# Editing a minibinder against a bacterial RNase III inhibitor

The starting design is a 69-residue helical minibinder directed at an RNase III inhibitor from bacteria. It has no well-defined position on this target, so none of its residues can yet be assigned a partner. All structures and binding effects here come from computer modelling rather than experiment.

Target sequence: MSDAPSSDASSSTDRLVLMRGDLTTVAADALVNTANASLMGGGGVDGALHRAAGPRLRAECRKLRGCPMGEARITGAGLLPARYVIHAVGPMWRGGQHGERELLANCYRQVFALVEAHDLRSVAFPSIATGVYGFPIEEAAPIALRAMLSALERLASLERVTAVLFSDADLAVYRRTLDALRTPSPA

Starting binder sequence: MKLTIEEQIEKERQEYKDLAKRFVKDYQDKLTPKQFEIVMQDAFDYFKSEVKELLKKAGLPDDYYDFNQ

Predicted structure:
Amino acid sequence: MSDAPSSDASSSTDRLVLMRGDLTTVAADALVNTANASLMGGGGVDGALHRAAGPRLRAECRKLRGCPMGEARITGAGLLPARYVIHAVGPMWRGGQHGERELLANCYRQVFALVEAHDLRSVAFPSIATGVYGFPIEEAAPIALRAMLSALERLASLERVTAVLFSDADLAVYRRTLDALRTPSPA
Amino acid sequence: MKLTIEEQIEKERQEYKDLAKRFVKDYQDKLTPKQFEIVMQDAFDYFKSEVKELLKKAGLPDDYYDFNQ
Repeated sequence: MSDAPSSDASSSTDRLVLMRGDLTTVAADALVNTANASLMGGGGVDGALHRAAGPRLRAECRKLRGCPMGEARITGAGLLPARYVIHAVGPMWRGGQHGERELLANCYRQVFALVEAHDLRSVAFPSIATGVYGFPIEEAAPIALRAMLSALERLASLERVTAVLFSDADLAVYRRTLDALRTPSPA
Repeated sequence: MKLTIEEQIEKERQEYKDLAKRFVKDYQDKLTPKQFEIVMQDAFDYFKSEVKELLKKAGLPDDYYDFNQ
């Protein structure tokens, strides 16, 4: 009978959105780019972001003079529906024995450090490194989702994190992983 | 200091060579040969993109410059 509203922080659940879609059309304070170490564009999400943003994005990226794998940098967003683009350079997958998981986690840490530094209220992500760079999405998804949930818990001004997946298969992996992360162990 | 189109392209080519040297130093021994090829293609694609923009601004066709030299 009593349907008492949740008094706890189910807010991280409400503020994390998983969707299939086109990252270039998602409105957010920042969009995260899957960049390569040159920062000057490539295929996939990176190419789509540069095409939609127009030439100012590339001009800003040139001034940064690259970014190592495992790190992130911030620029304006040109014509994208965002204030910023955060360019994250993920690791290339080499079987998992060369620090790839730690490098991917560091990308997410640096992205959220930039979110905090710029007091951003929303950020939208692709799945970093799971395309041509070959990071298995089943291993990348928990790294990404733990970072997103942790950031939502820590950053009170962060109102929304969106994971925008390229395909239904990728989205299904993210949904299963999120469900697993939220399911308490039986006592 | 107004550069000709050829001088602008040569400046981009030197920047590409410098970037490529850095990628060799940073990645050649840390990636598989196939992965290293991808990284080096990224550097080359950057160079191609910059030259194509210069050619477009100059009203020249994309094949004005031979990238395969």

Each design is made from, and compared with, the parent sequence, meaning the best one up to that point. Edits always refer to binder residues.

## Asp42Thr/Glu50Trp

Two acidic residues in helix 2, neither with an established partner, become a small polar threonine and a bulky tryptophan. Predicted binding is weaker. The binder's position stays uncertain, so contacts offer no explanation, and the two edits cannot be judged separately.

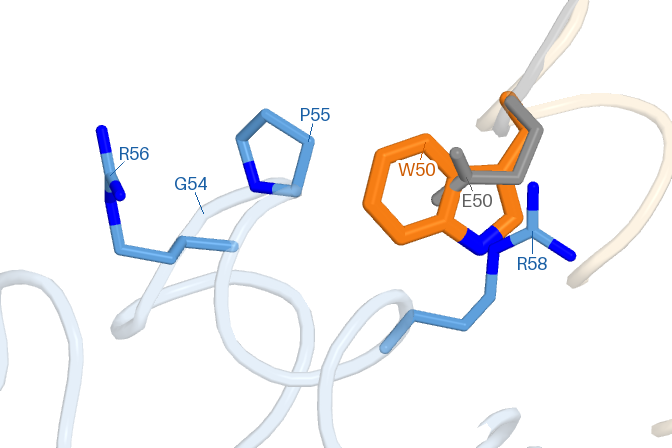
Glu50Trp near target Pro55, Arg56 and Arg58, with the old binder laid onto the new pose, the old side chain in gray, the new one in orange and target residues in blue. Dashes in these pictures mark polar contacts in a single prediction; the text goes by what most predictions agree on, which may be fewer bonds.

## Tyr46Asp/Glu53Tyr

This design trades an aromatic ring for an acid at position 46 of helix 2 and does the reverse at position 53. The pair is predicted to weaken binding. No reliable arrangement of the complex emerges to show why, and neither edit is kept.

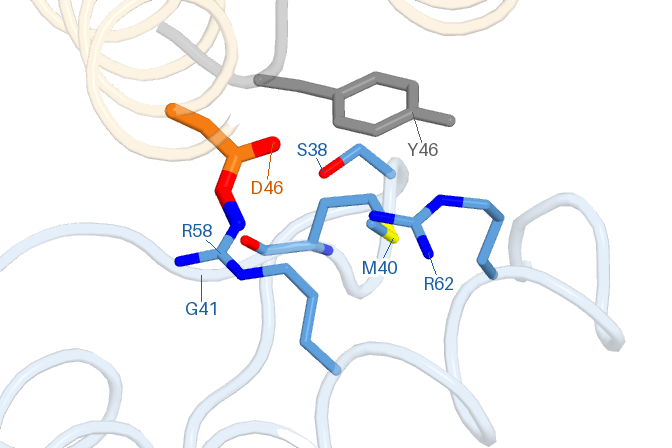
Tyr46Asp with target Ser38, Met40, Arg58 and Arg62.

## Ser49Glu

Ser49 in helix 2, whose contacts are unknown, becomes a longer, negatively charged glutamate. Predicted binding is essentially unchanged. Glu49 rests against target Arg58, a chemically reasonable neighbour for an acid, but the contact brings no clear gain and the parent sequence stays as it is.

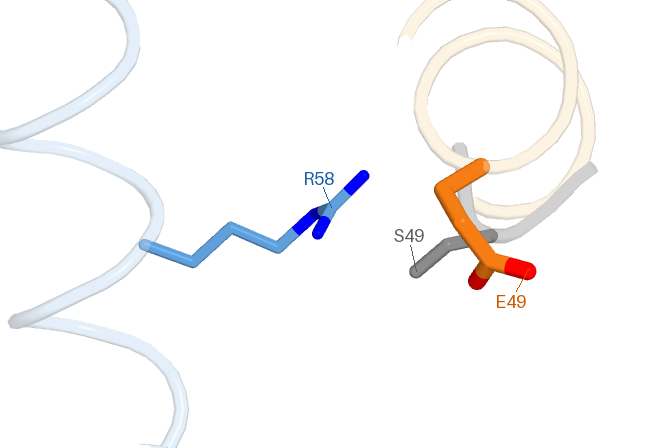
Ser49Glu beside target Arg58.

## Tyr46Leu

Leucine replaces Tyr46 in helix 2, keeping the position hydrophobic while removing the ring and its hydroxyl. The result is weaker predicted binding. With neither version settled on the target, the cause remains open.

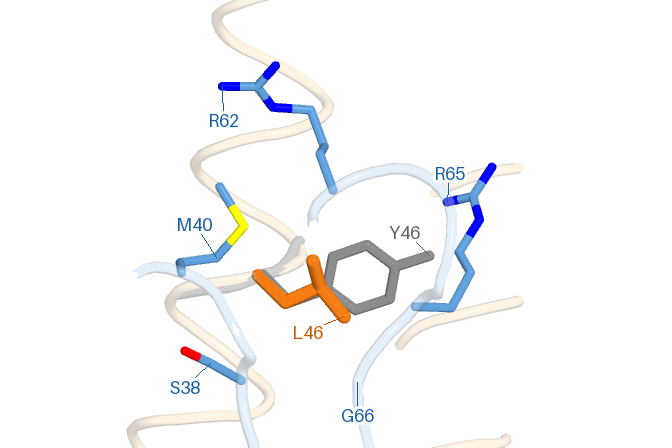
Tyr46Leu near target Ser38, Met40, Arg62 and Arg65, with the old binder superimposed on the new pose.

## Glu15Ala/Phe23Ala

An acid and an aromatic residue in helix 1, both without assigned partners, are cut back to alanine. Together the edits are predicted to weaken binding. Alanine generally suits a helix, so the loss may lie in a missing side chain, though the complex is too uncertain to say which.

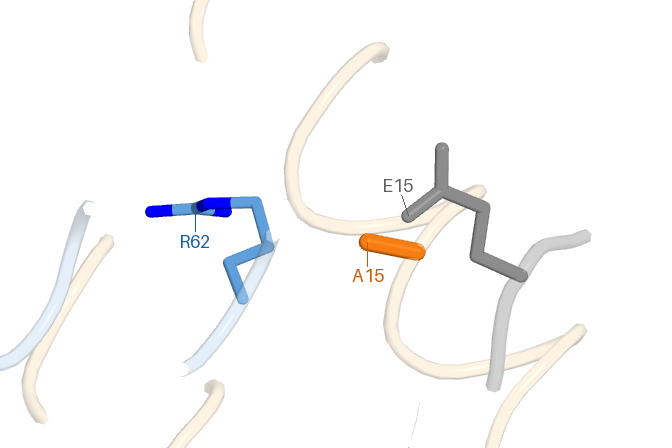
Glu15Ala with target Arg62.

## Phe23Trp

Here Phe23 in helix 1 is enlarged to tryptophan, which keeps the position aromatic. Predicted binding is weaker than for the parent sequence. The larger ring system may fit less well, but there is no dependable placement against which to check that idea.

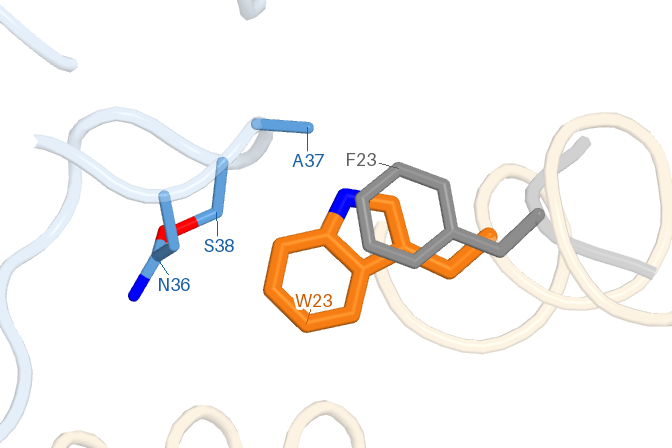
Phe23Trp with target Asn36, Ala37 and Ser38.

## Glu15Phe/Arg22Gln

Two charged residues of helix 1, again with no known contacts, give way to an aromatic and a neutral amide. Predicted binding stays about level, and the edits are not carried forward. Phe15 lies against target Arg62 and Arg65, while Gln22 finds no lasting partner. Aromatic rings can pair well with arginine, but any benefit here may be offset by what the edits remove.

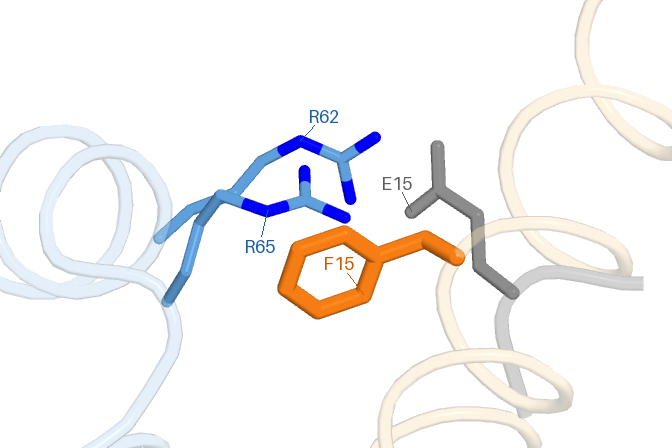
Glu15Phe beside target Arg62 and Arg65.

## Glu15Pro/Phe23Arg

In helix 1, Glu15 becomes proline and the hydrophobic Phe23 becomes a positively charged arginine. This design has weaker predicted binding, and its location on the target is unresolved. Proline tends to disrupt helices and arginine is a poor mimic of a phenyl ring, so either edit could be responsible.

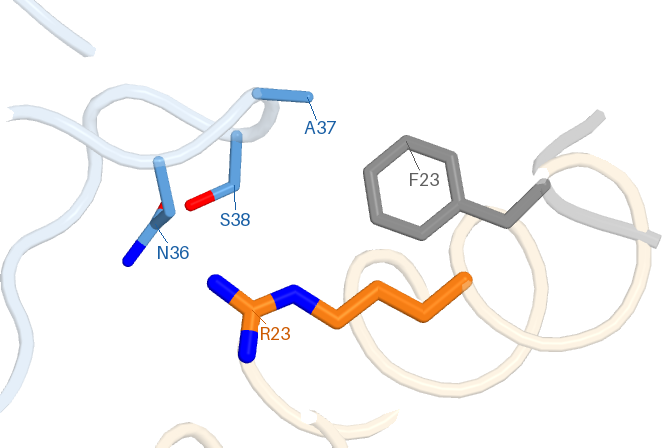
Phe23Arg with target Asn36, Ala37 and Ser38.

## Leu31Ile/Val39Leu

Leu31, in the loop after helix 1, and Val39, in helix 2, change shape while staying hydrophobic. The combination is predicted to weaken binding. Side-chain shape may matter at one or both sites, but no trustworthy contacts are available before or after the edits.

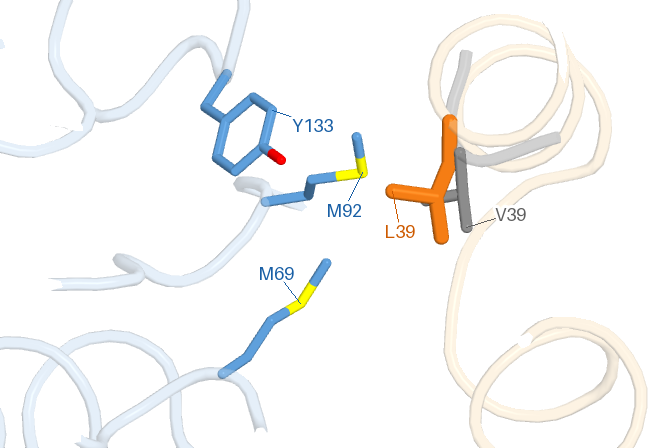
Val39Leu with target Met69, Met92 and Tyr133.

## Glu12Asp

Glu12 in helix 1, which has no defined partner, is shortened by one methylene group and keeps its charge. Predicted binding is stronger, and this design becomes the parent sequence. The binder now takes a defined position on the target. Asp12 itself makes no consistent contact in it, so a direct interaction does not account for the gain.

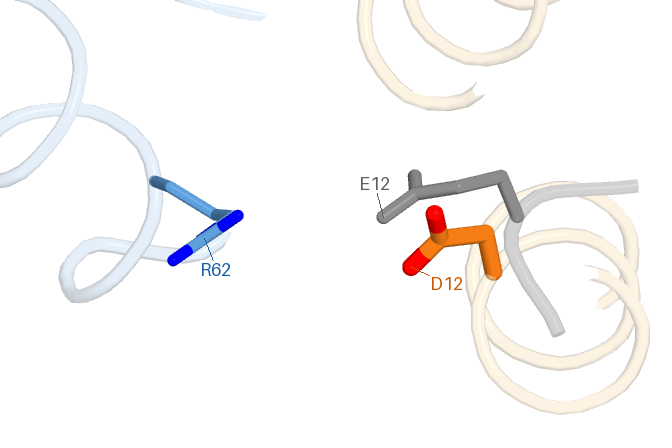
Glu12Asp with target Arg62.

## Asp42Asn

Asp42 in helix 2 sits against target Asn36, and the edit swaps its carboxylate for a neutral amide of similar size. Binding is predicted to weaken. The binder also loses its defined position. Since the shape barely changes, the charge or hydrogen-bonding pattern of aspartate probably matters.

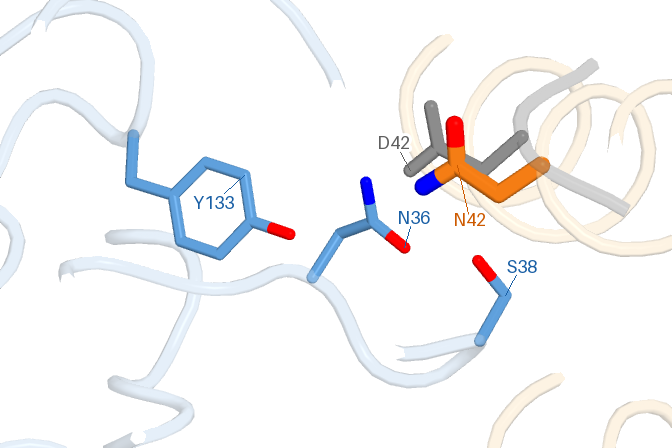
Asp42Asn with target Asn36, Ser38 and Tyr133.

## Ser49Asn/Glu53Trp

Both edits lie in helix 2, where Ser49 forms a hydrogen bond with target Arg58 and Glu53 has no persistent contact. Together they are predicted to strengthen binding, and both join Asp12 in the parent sequence.

Asn49 only grazes target Arg58, while Trp53 now lies against it. A broad indole ring suits arginine's flat, positively charged end and may more than repay the lost hydrogen bond, although neither edit is tested alone.

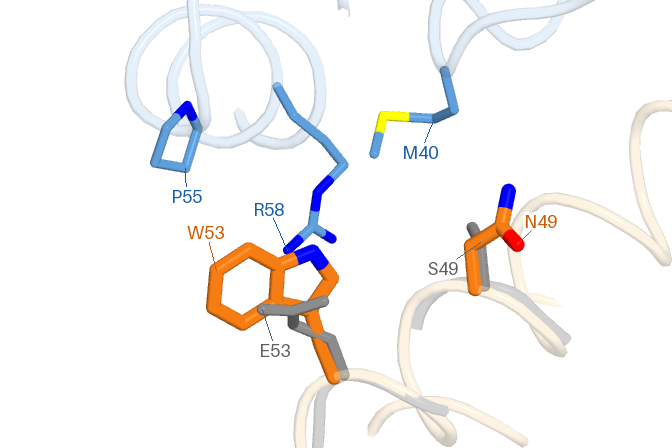
Ser49Asn/Glu53Trp with target Met40, Pro55 and Arg58.

## Asp42Asn in the Asn49 and Trp53 background

The same acid-to-amide edit is applied to the updated parent sequence, in which Asp42 still touches target Asn36. Predicted binding is again weaker. This time the binder remains docked and Asn42 keeps the contact, which suggests that filling the space is not enough and that the carboxylate itself contributes.

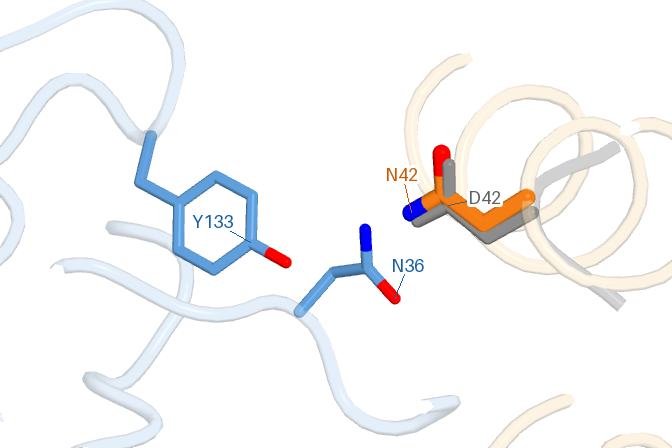
Asp42Asn with target Asn36 and Tyr133.

## Asp42Asn/Glu50Tyr

This design removes two negative charges from helix 2: Asp42, next to target Asn36, and Glu50, which forms salt bridges with target Arg58 and Arg62. Predicted binding is much weaker, and the binder can no longer be placed reliably. Tyrosine cannot form those salt bridges, which plausibly adds to the cost already seen for Asp42Asn alone.

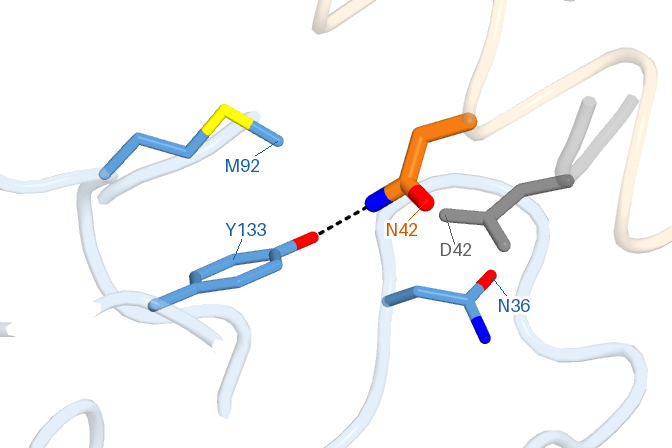
Asp42Asn with target Asn36, Met92 and Tyr133.

## Arg13Lys/Tyr46Gly

Arg13 in helix 1, which has no regular contact with the target, becomes lysine. Tyr46 in helix 2, which leans on target Met40, loses its whole side chain. Predicted binding is much stronger, and both edits enter the parent sequence.

Lys13 likewise has no steady partner, and Gly46 only brushes target Met40, so new contacts at these sites do not explain the gain. Removing the ring may let the helix settle closer to the target. The earlier aspartate and leucine designs had weaker predicted binding, so any such effect would have to depend on glycine's very small size or on the newer background. A contribution from Lys13 cannot be excluded.

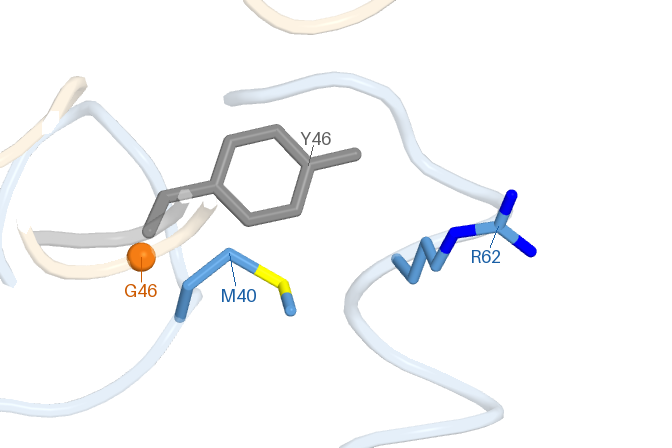
Tyr46Gly with target Met40 and Arg62.

## Asp12Glu/Val39Asn

In the current parent sequence, Asp12 forms a salt bridge with target Arg62 and Val39 presses against target Met92. The edits restore the longer acid in helix 1 and put a polar amide in helix 2. They are predicted to weaken binding greatly.

The binder shifts. Glu12 pairs with target Arg58, while Asn39 touches target Pro68 and hydrogen-bonds to the backbone of target Met69. Binder Glu15 loses its salt bridge and packing with target Arg65. Binder Arg22 gives up its hydrogen bond to that arginine's backbone and ends up near its positive charge. The new contacts seem a poor trade for the old ones, though either edit could drive the shift.

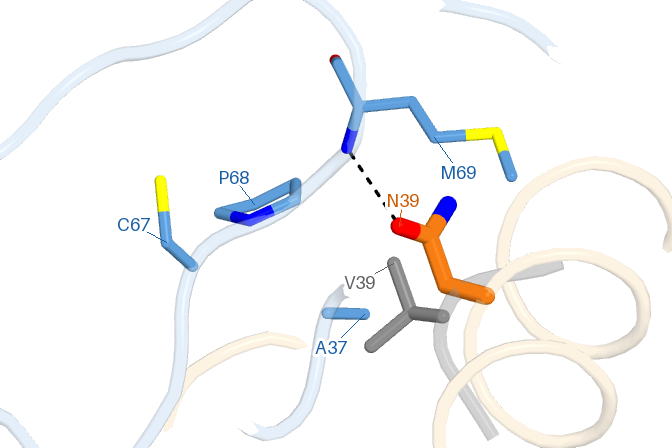
Val39Asn near target Ala37, Cys67, Pro68 and Met69, with the old binder laid onto the new pose.

## Asp12Trp/Leu31Trp

Tryptophan replaces both Asp12, the salt-bridge partner of target Arg62, and loop residue Leu31, which nestles against target Met92. Predicted binding is far weaker, with no clear placement for the binder. The lost charge pair, crowding at the loop, or both could be the cause.

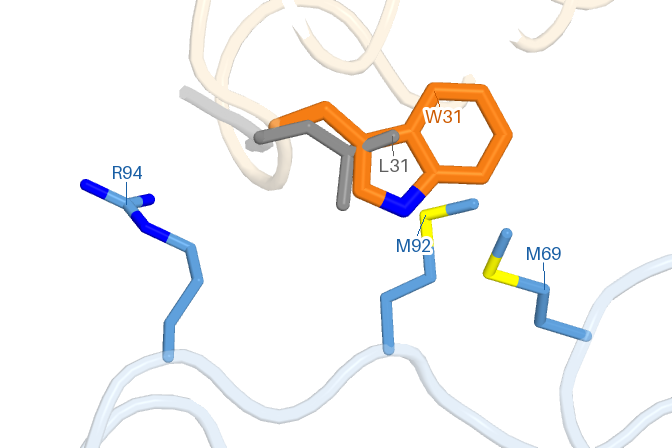
Leu31Trp near target Met69, Met92 and Arg94, with the variant laid onto the earlier design's pose.

## Lys30Glu/Leu31Trp

Lys30, at the end of helix 1, hydrogen-bonds through its backbone to target Arg94, and Leu31 contacts target Met92. One edit reverses a charge and the other adds bulk. The design has much weaker predicted binding, and its position becomes uncertain.

An acid near target Arg94 might seem attractive, but the existing bond uses the binder's main chain. Both designs containing Trp31 fare poorly, which suggests the ring is too large for this site, although that edit is never isolated.

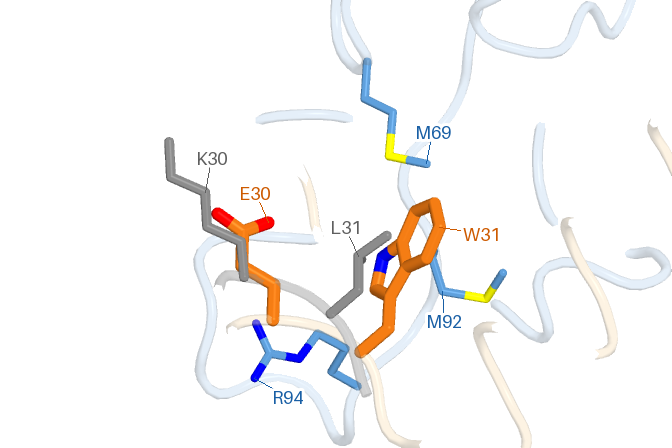
Lys30Glu/Leu31Trp with target Met69, Met92 and Arg94.

## The resulting design

The best design overall is Glu12Asp/Arg13Lys/Tyr46Gly/Ser49Asn/Glu53Trp. Its predicted binding is much stronger than that of the starting design, and its interface is modelled with confidence.

Final binder sequence: MKLTIEEQIEKDKQEYKDLAKRFVKDYQDKLTPKQFEIVMQDAFDGFKNEVKWLLKKAGLPDDYYDFNQ

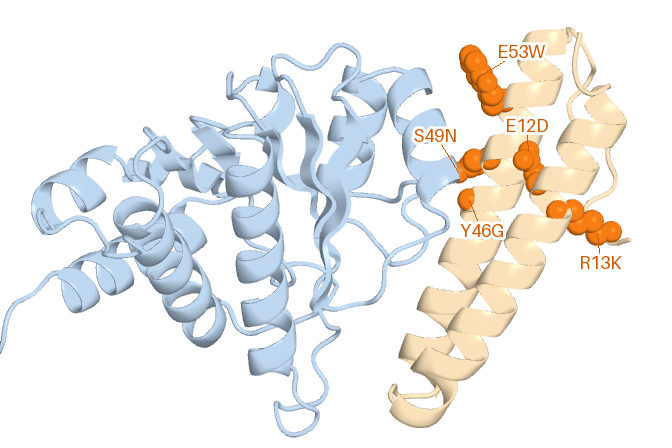
The whole final complex, with the target in pale blue, the binder in pale orange and the side chains that differ from the start as orange spheres.

## What this target wants from a binder

The predictions favor acidic side chains facing the target's Arg58, Arg62 and Arg65. Binder Glu50 forms a salt bridge with the first of these, Asp12 with the second, and Glu15 with the second and third. Binder Trp53 adds a broad aromatic surface against target Pro55 and Arg58. Binder Lys11 remains close to the like charge of target Arg62, and changing it is untested.

Elsewhere, the favored side chains are hydrophobic and of moderate size. Binder Leu31, Ile38 and Val39 gather around target Met92, while Leu19 meets target Ser38 and Phe23 covers target Ala37 and Ser38. Binder Arg22, Tyr27 and Gln35 supply hydrogen bonds to the target backbone at Arg65, Met69 and Trp93, respectively. Aspartate is preferred at binder position 42, beside target Asn36, and glycine at position 46, by target Met40, is favored in combination with Lys13.

The clearest thing to avoid is neutralizing binder Asp42. With less certainty, because the evidence comes from paired edits or unsettled complexes, the predictions also argue against removing the acids at binder positions 12 and 50, replacing Phe23, enlarging Leu31 or making Val39 polar.